A minibinder against a NarL/FixJ family response regulator

The starting design was a 94-residue minibinder that laid its third strand along a strand of the target, a NarL/FixJ family DNA-binding response regulator from Actinomycetes. All structures and outcomes here were computed, and none has experimental confirmation.

Target sequence: MRITISVCSDDPLSGAGLGALLAAQEDFEVIGQSSSAGETVQKMRDTRPDVAVVSLSEIDIAAHREMATAAKVVTLADIGVELSPSDVLTLNARAVLTPSVTPGELIQTIRVVAAGDAVLIPLTVSRHIDSVMQNSSASRVGASITQLTERETDVLGLLARGLSNSEVADRLFISGSTVRSHVHHILQKLSVRSRAQAVAAAYELGLSSLAMEMR

Starting design: HSEEEIIVPIGVLKSKKYVYYIEALLLPTKDPKGVVEKSIKTLDKILKILGVDLEEEENRKNYEKIKKKIKELLKENPGYKIRFIFFIEDKKNQ

A model of the two together, with the target as the first chain:
């Protein structure tokens, strides 16, 4: 009959407002409210809500997955703020919505999630995830490249062109010992053992296209 | 754990305000009996909630294609059920 809902919010004002909004719907019954994932899981074992609406400033994936075993979870989170792109698919949420979602959109989403075996995601979130995941084979090396300083990136680019350490030093107006220090840090950050391996990694990523700002 | 998830695009349906890009996530099930009928019943319930008008000609044609795709997927993957993934696009953002 009525969709039973538990609200989990670590912001008391937002939590109270969310509870009031949802309780105003004829087909909803708010049966729980809590301020942490642990408290929510504990209460949900007794109340067994149909849906849990979760708005937390930081999301513990393990705790969220535990909530998802007890209820269908609708998560309010922005990618890159409360939730990393790589964690979205492991969350086991039935919906992920921006915290600034309109009341009508949230209510409709809860109805869809309660109705059956479905997941509901804004297309903009999907396109962001796809962009990150399409580089899966290159993403480990690409992520390592973004950890390079601006100077280390310059050094790697010149090494990839075949310049010697002394030629790099001349080109960048720094000492040979400074170049060797940069090379050492590049090797550590890329998790490679040699200059040749660092150059190979740069070619694999298309170092000439690093102007696309992978940092 | 070594898990392989299969996600297949199955179609596009529209309401007055939104475009829904729909994909099927195939999940193992302990109760595969009647899974085609259960999947279609779930889809129909969700489309009603989302305000998708199946009397609209393009929606009706796409809905029939989606049902056919559901039947094919479940026939090709015995022991599985479908979880629908709806990707929502606001028409004013097109």
């Amino acid at each position: 009959m009525r969709i039973t809902i538990s609200v989990c919010s670590d912001d008391p004002l937002s939590g109270a407002g969310l509870g009031a909004l949802l309780a105003a719907q004829e087909d909803f019954e708010v049966i729980g409210q809590s301020s942490s994932a642990g408290e929510t899981v504990q209460k949900m074992r007794d109340t067994r809500p149909d849906v849990a609406v979760v708005s937390l400033s930081e999301i513990d994936i393990a705790a969220h997955r535990e909530m998802a075993t007890a209820a269908k979870v609708v998560t309010l989170a922005d990618i890159g703020v409360e939730l990393s792109p790589s964690d979205v698919l492991t969350l086991n949420a039935r919906a992920v919505l921006t915290p600034s979602v309109t009341p009508g959109e949230l209510i409709q989403t809860i109805r869809v999630v309660a109705a059956g075996d479905a997941v509901l995601i804004p297309l903009t979130v999907s396109r962001h995830i796809d962009s990150v995941m399409q580089n899966s084979s290159a993403s480990r090396v690409g992520a390592s490249i973004t950890q390079l300083t601006e100077r280390e990136t310059d050094v790697l680019g010149l090494l990839a062109r075949g310049l010697s350490n002394s030629e790099v030093a001349d080109r960048l107006f720094i000492s040979g010992s400074t170049v060797r220090s940069h090379v050492h840090h590049i090797l550590q950050k890329l998790s490679v053992r040699s200059r040749a391996q660092a150059v190979a990694a740069a070619y694999e990523l298309g170092l000439s296209s690093l102007a696309m700002e992978m940092r | 754990h070594s898990e392989e998830e299969i996600i297949v695009p199955i179609g596009v349906l529209k309401s007055k305000k939104y475009v829904y890009y729909i994909e099927a996530l195939l999940l193992p099930t302990k109760d595969p009996k009647g899974v085609v009928e259960k999947s279609i019943k779930t889809l129909d319930k969700i489309l009603k909630i989302l305000g998708v008008d199946l009397e609209e000609e393009e929606n009706r044609k796409n809905y029939e294609k989606i049902k056919k795709k559901i039947k094919e997927l479940l026939k090709e993957n015995p022991g599985y059920k479908i979880r629908f993934i709806f990707f929502i696009e606001d028409k004013k953002n097109q």

The binder's F84, F86 and I88 made backbone hydrogen bonds along the target's stretch from D117 to L123, while its K81 and R83 formed salt bridges with target D117. From the first helix, T42, K45, I46, I49 and L50 rested against the target's surface from Q108 to G116. On the second strand, Y18 hydrogen-bonded to target E105 and Y21 lay against target L123. Each candidate carried one or more swaps in the binder and was compared with the parent, the best design up to that point.

The model suggested that E5→R/T42→N/I88→T likely enhanced binding. In a binder loop, E5 had made no lasting contact, whereas arginine hydrogen-bonded to target N92, despite lying near the like-charged target R65. Asparagine at 42 kept the contact with target G116 and added a hydrogen bond to the backbone of target D117. Threonine at 88 gave up packing on target L120 but preserved the strand pairing. The pose shifted, and binder K45 gained a hydrogen bond to the backbone of target A115. The new polar contacts may explain the gain, though no single swap can take the credit. This candidate became the parent.

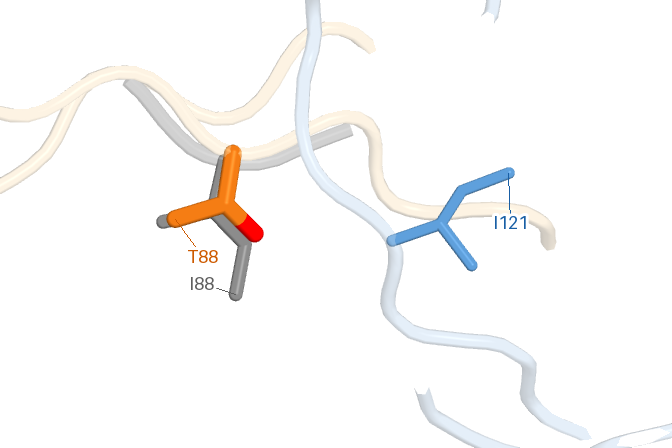
I88→T near target I121, with the old binder laid onto the new pose, the old side chain gray, the new one orange and target residues blue. Throughout, dashed lines are the polar contacts of just the one model drawn; the text counts only contacts that most of the models share.

Predicted affinity after V12→I was about unchanged. Neither side chain at this first-strand position made steady contact with the target, so the extra methylene presumably had little to act on. The parent stayed.

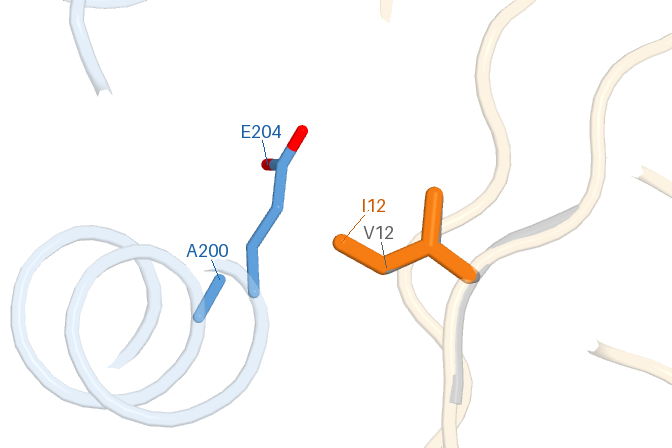
V12→I with target A200 and E204, the old binder laid onto the new pose.

Next came E23→I, which was predicted to hurt binding badly. The second-strand glutamate had no stable target partner, and isoleucine only grazed target L207. The pose moved, binder E4 found a salt bridge with target R140, and T88 met target L120, but N42 and I85 lost their packing on target G116 and I121. The contacts do not clearly explain so large a loss. The swap was dropped.

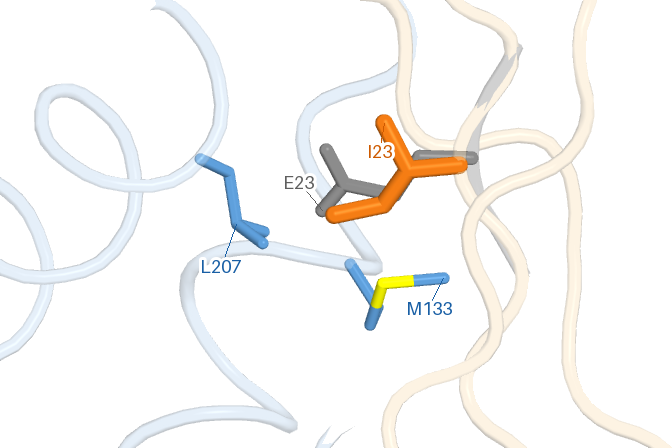
E23→I with target M133 and L207, the old binder laid onto the new pose.

The E3→I/R83→K/F86→K candidate was expected to bind far less avidly than the parent. No reliable pose emerged, so its new contacts are unknown. Binder E3 had been free of steady contacts, but R83 had paired with target D117, and the F86 ring had covered target A118 and L120. Putting a charge on that nonpolar patch could be costly, as could shortening the arginine, but the effects cannot be separated. The parent was kept.

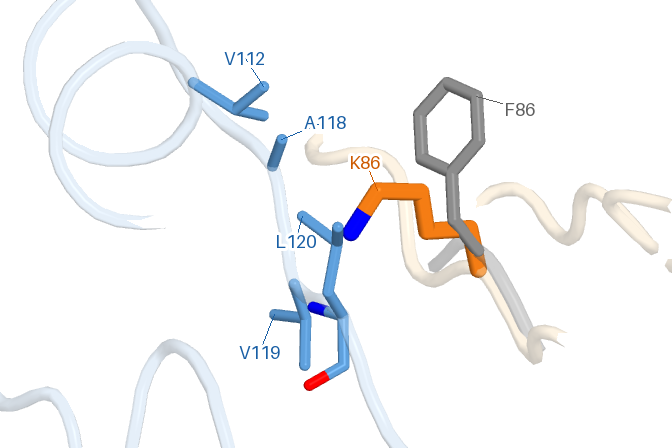
F86→K with target V112, A118, V119 and L120, the variant laid onto the parent's pose.

As a variant of the parent, R83→E was a much weaker binder in the prediction. Arginine had formed its salt bridge with target D117 and packed along D117, A118 and V119, at the price of sitting near target R94. Glutamate reversed the arrangement, pairing with R94 and placing its negative charge beside D117. It lost the A118 and V119 packing, and binder K81 lost its own bridge to D117. Satisfying D117 appeared to matter more than satisfying R94, and arginine stayed.

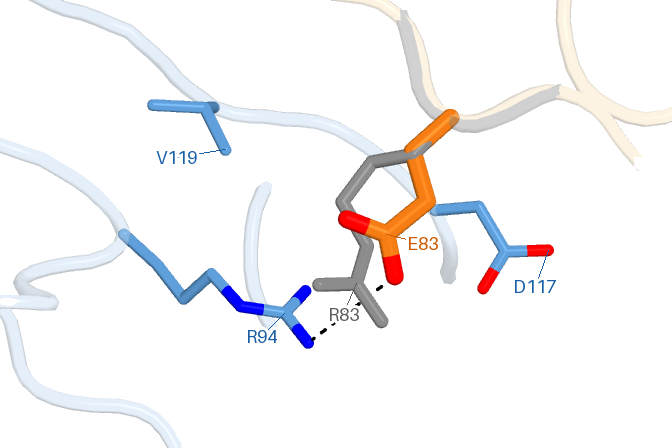
R83→E with target R94, D117 and V119, the old binder laid onto the new pose.

With R83→Y, the modelled binding was far worse. The neutral ring lay against target R94 and D117 without a charge conflict, but it offered no salt bridge and did not pack on A118 or V119. Binder K45, I85 and F86 also lost contacts. Since both glutamate and tyrosine fared poorly, arginine's combination of reach and positive charge probably suited this site. The parent was retained.

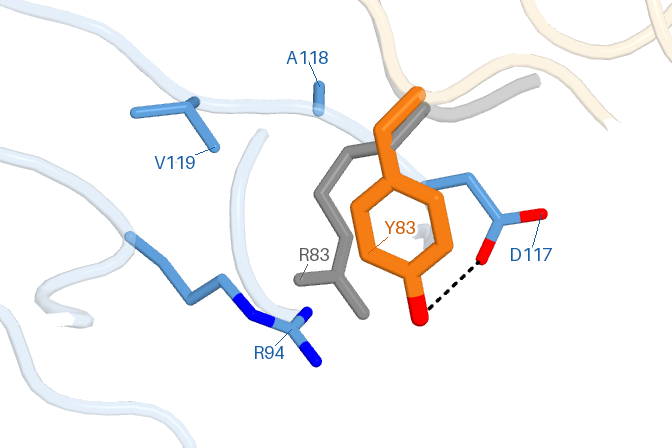
R83→Y with target R94, D117, A118 and V119.

According to the model, V12→P/N42→D/I82→V likely diminished binding. Binder position 12 remained out of contact, and position 82 still only brushed target D117. Aspartate at 42 lost asparagine's hydrogen bond to the D117 backbone, and packing by binder I46, I85 and F87 thinned. Aspartate lacks the amide's hydrogen-bond donor and brings a negative charge toward D117, although proline could also have disturbed the binder's first strand. None of these swaps was kept.

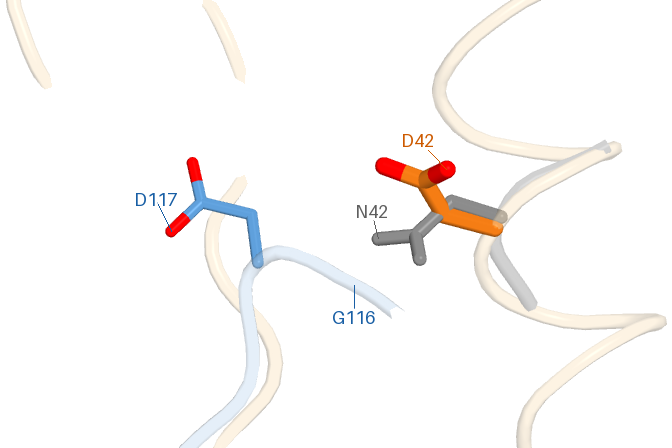
N42→D with target G116 and D117, the old binder laid onto the new pose.

Computed affinity after L50→E/F86→M/F87→L was sharply reduced. Glutamate at 50 stayed on target V112 and exchanged leucine's packing against target Q108 for a hydrogen bond. Methionine at 86 kept the strand pairing and the contact with target L120 but lost A118. Leucine at 87 still met target I121 and L123 but no longer reached S126. Reduced aromatic coverage and a charge beside V112 are both plausible causes. The parent stood.

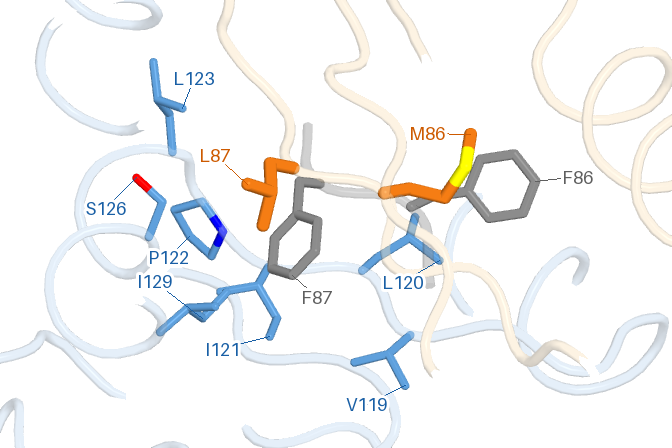
F86→M and F87→L with target V119, L120, I121, P122, L123, S126 and I129.

Consider E3→Q/L50→R/E89→D, which was predicted to impair binding severely. Binder position 3 still had no steady partner, and aspartate at 89 touched target L123 as glutamate had. Arginine at 50 remained against target V112 but lost Q108, while binder K45 lost its hydrogen bond and I85 its packing on target I121. A charge beside V112 was again a suspect, though it was not tested alone here. The candidate was set aside.

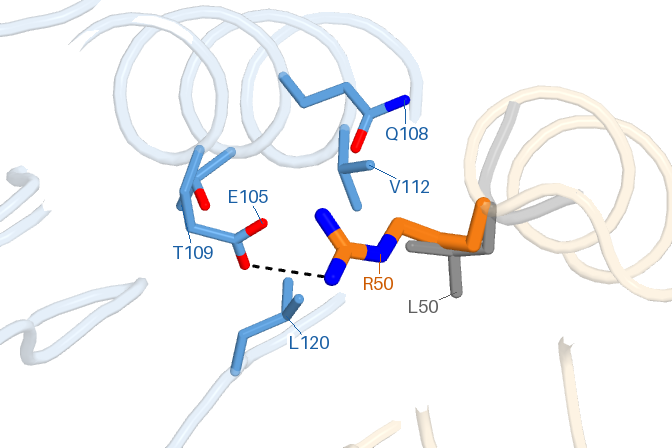
L50→R with target E105, Q108, T109, V112 and L120, the old binder laid onto the new pose.

The I85→A candidate was expected to bind much less tightly than the parent. Isoleucine had packed on target V119 and I121, whereas alanine's methyl group scarcely reached V119. The shifted pose also brought binder D90 near the like-charged target E105. The paired strands apparently needed nonpolar bulk here in addition to their backbone hydrogen bonds, and isoleucine stayed.

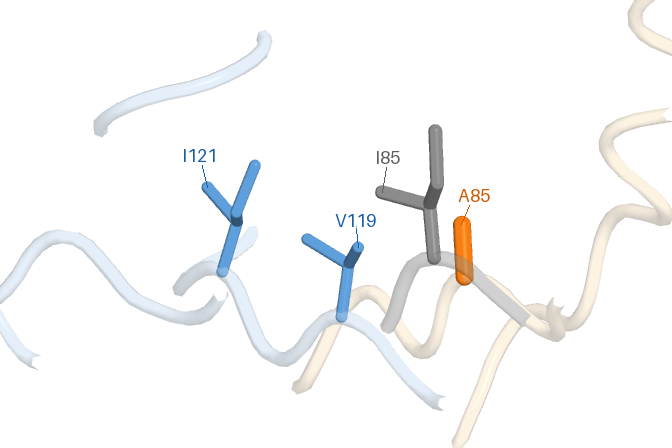
I85→A with target V119 and I121.

As a variant of the parent, F84→P was a stronger predicted binder. Phenylalanine had made backbone hydrogen bonds with target D117 and V119. Proline, which has no backbone NH, lost the bond to D117, kept the one to V119 and packed on target A118. As the pose adjusted, binder E3 gained a salt bridge with target R65, while N42, L50 and F86 lost packing on target G116, Q108 and L120, respectively. Proline may have fitted snugly against A118 or stiffened the strand in a useful shape, but the contacts do not settle the reason. This candidate became the parent.

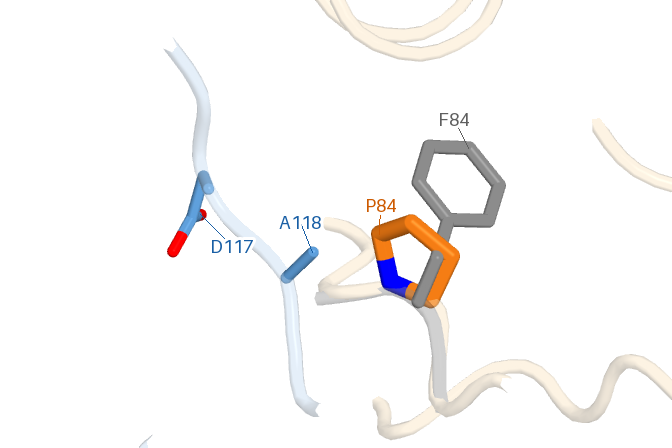
F84→P with target D117 and A118, the old binder laid onto the new pose.

With K65→E, the modelled binding was about the same. This position on the binder's second helix had no steady target contact with either charge, which probably explains its tolerance. Binder D90 moved near target E105 at no evident cost. The swap was not carried forward.

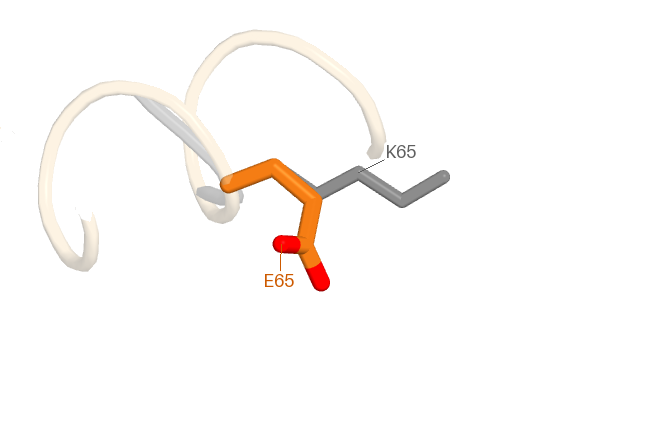
K65→E, the old binder laid onto the new pose, with no target residue close enough to be drawn.

The model indicated that L50→K likely weakened binding. Leucine had packed on target V112, and lysine touched both V112 and L120. Binder F86 regained target L120, but E3 lost its salt bridge, and I46 and I49 lost packing on target A118 and R111. A positive charge among nonpolar side chains, and near R111, may have unsettled the helix's seating. Leucine was kept.

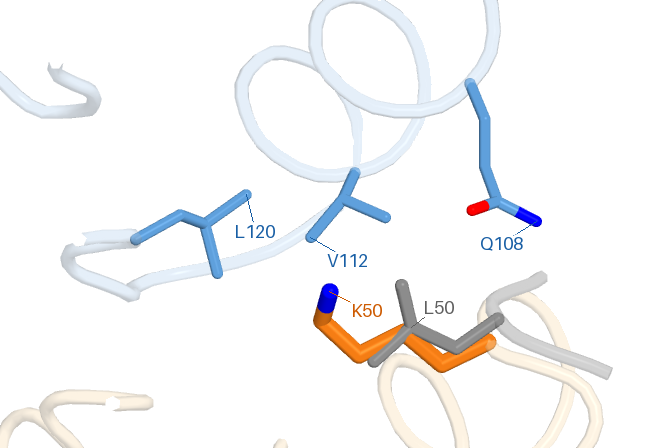
L50→K with target Q108, V112 and L120.

Predicted affinity after L50→Q was essentially unchanged. Glutamine traded leucine's packing on target V112 for glancing contacts with Q108, V112 and L120, and the E3 salt bridge disappeared. Neither that bridge nor close packing at 50 therefore seemed essential. Every candidate with a charged residue at 50 had fared worse, which suggests that charge was the difficulty there and that a neutral polar group was acceptable. The parent remained.

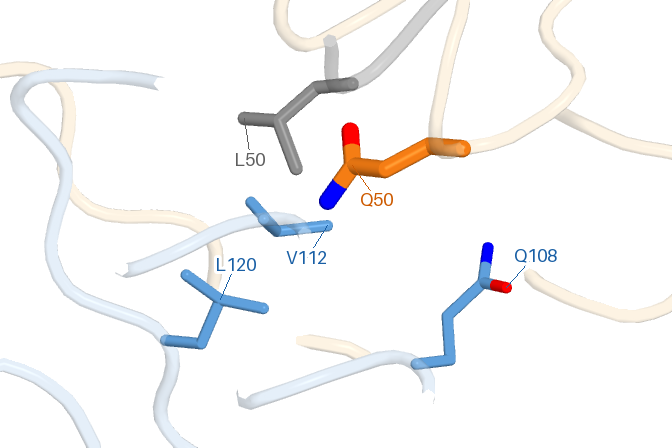
L50→Q with target Q108, V112 and L120.

Then came I46→L/K81→G/I85→M, which was predicted to hurt binding greatly. Isoleucine at 46 had spanned target V112, G116 and A118, but leucine, branching farther from the backbone, met only G116. Glycine at 81 removed a salt bridge to target D117, while methionine at 85 kept the contact with target V119. Binder E3 and I49 also lost contacts. Poorer helix packing and the missing charge could both have contributed. These swaps were discarded.

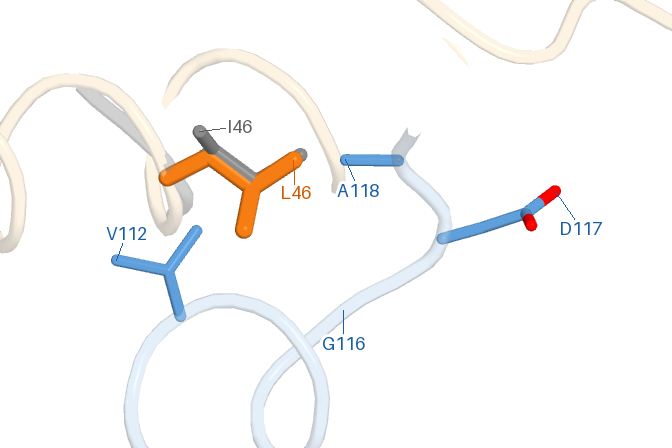
I46→L with target V112, G116, D117 and A118, the old binder laid onto the new pose.

The best design overall carried E5→R/T42→N/F84→P/I88→T. It was predicted to bind far better than the starting design, with a confidently modelled interface.

Final design: HSEERIIVPIGVLKSKKYVYYIEALLLPTKDPKGVVEKSIKNLDKILKILGVDLEEEENRKNYEKIKKKIKELLKENPGYKIRPIFFTEDKKNQ

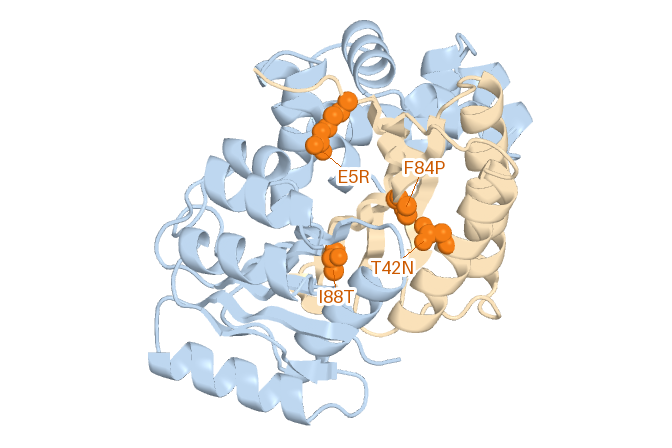
The whole final complex, with the target pale blue, the binder pale orange and the side chains that differ from the start as orange spheres.

For this target, the predictions favored a binder strand paired with target V119 to L123 through positions 84, 86 and 88, with proline preferred to phenylalanine at 84. The clearest side-chain preferences were arginine at 83, facing target D117, and a bulky nonpolar residue at 85, over target V119. Evidence from combined swaps also supported keeping lysine at 81, the aromatic rings at 86 and 87, and isoleucine at 46 against target V112 and A118. Asparagine at 42, arginine at 5 and threonine at 88 were favored as a group. Position 50 accepted neutral leucine or glutamine, and positions 12 and 65 tolerated the single swaps tried. The predictions argued against a charge at 50, an acidic residue beside target D117, trimming the side chain at 85, and replacing E23 with isoleucine, even though that glutamate made no steady contact with the target.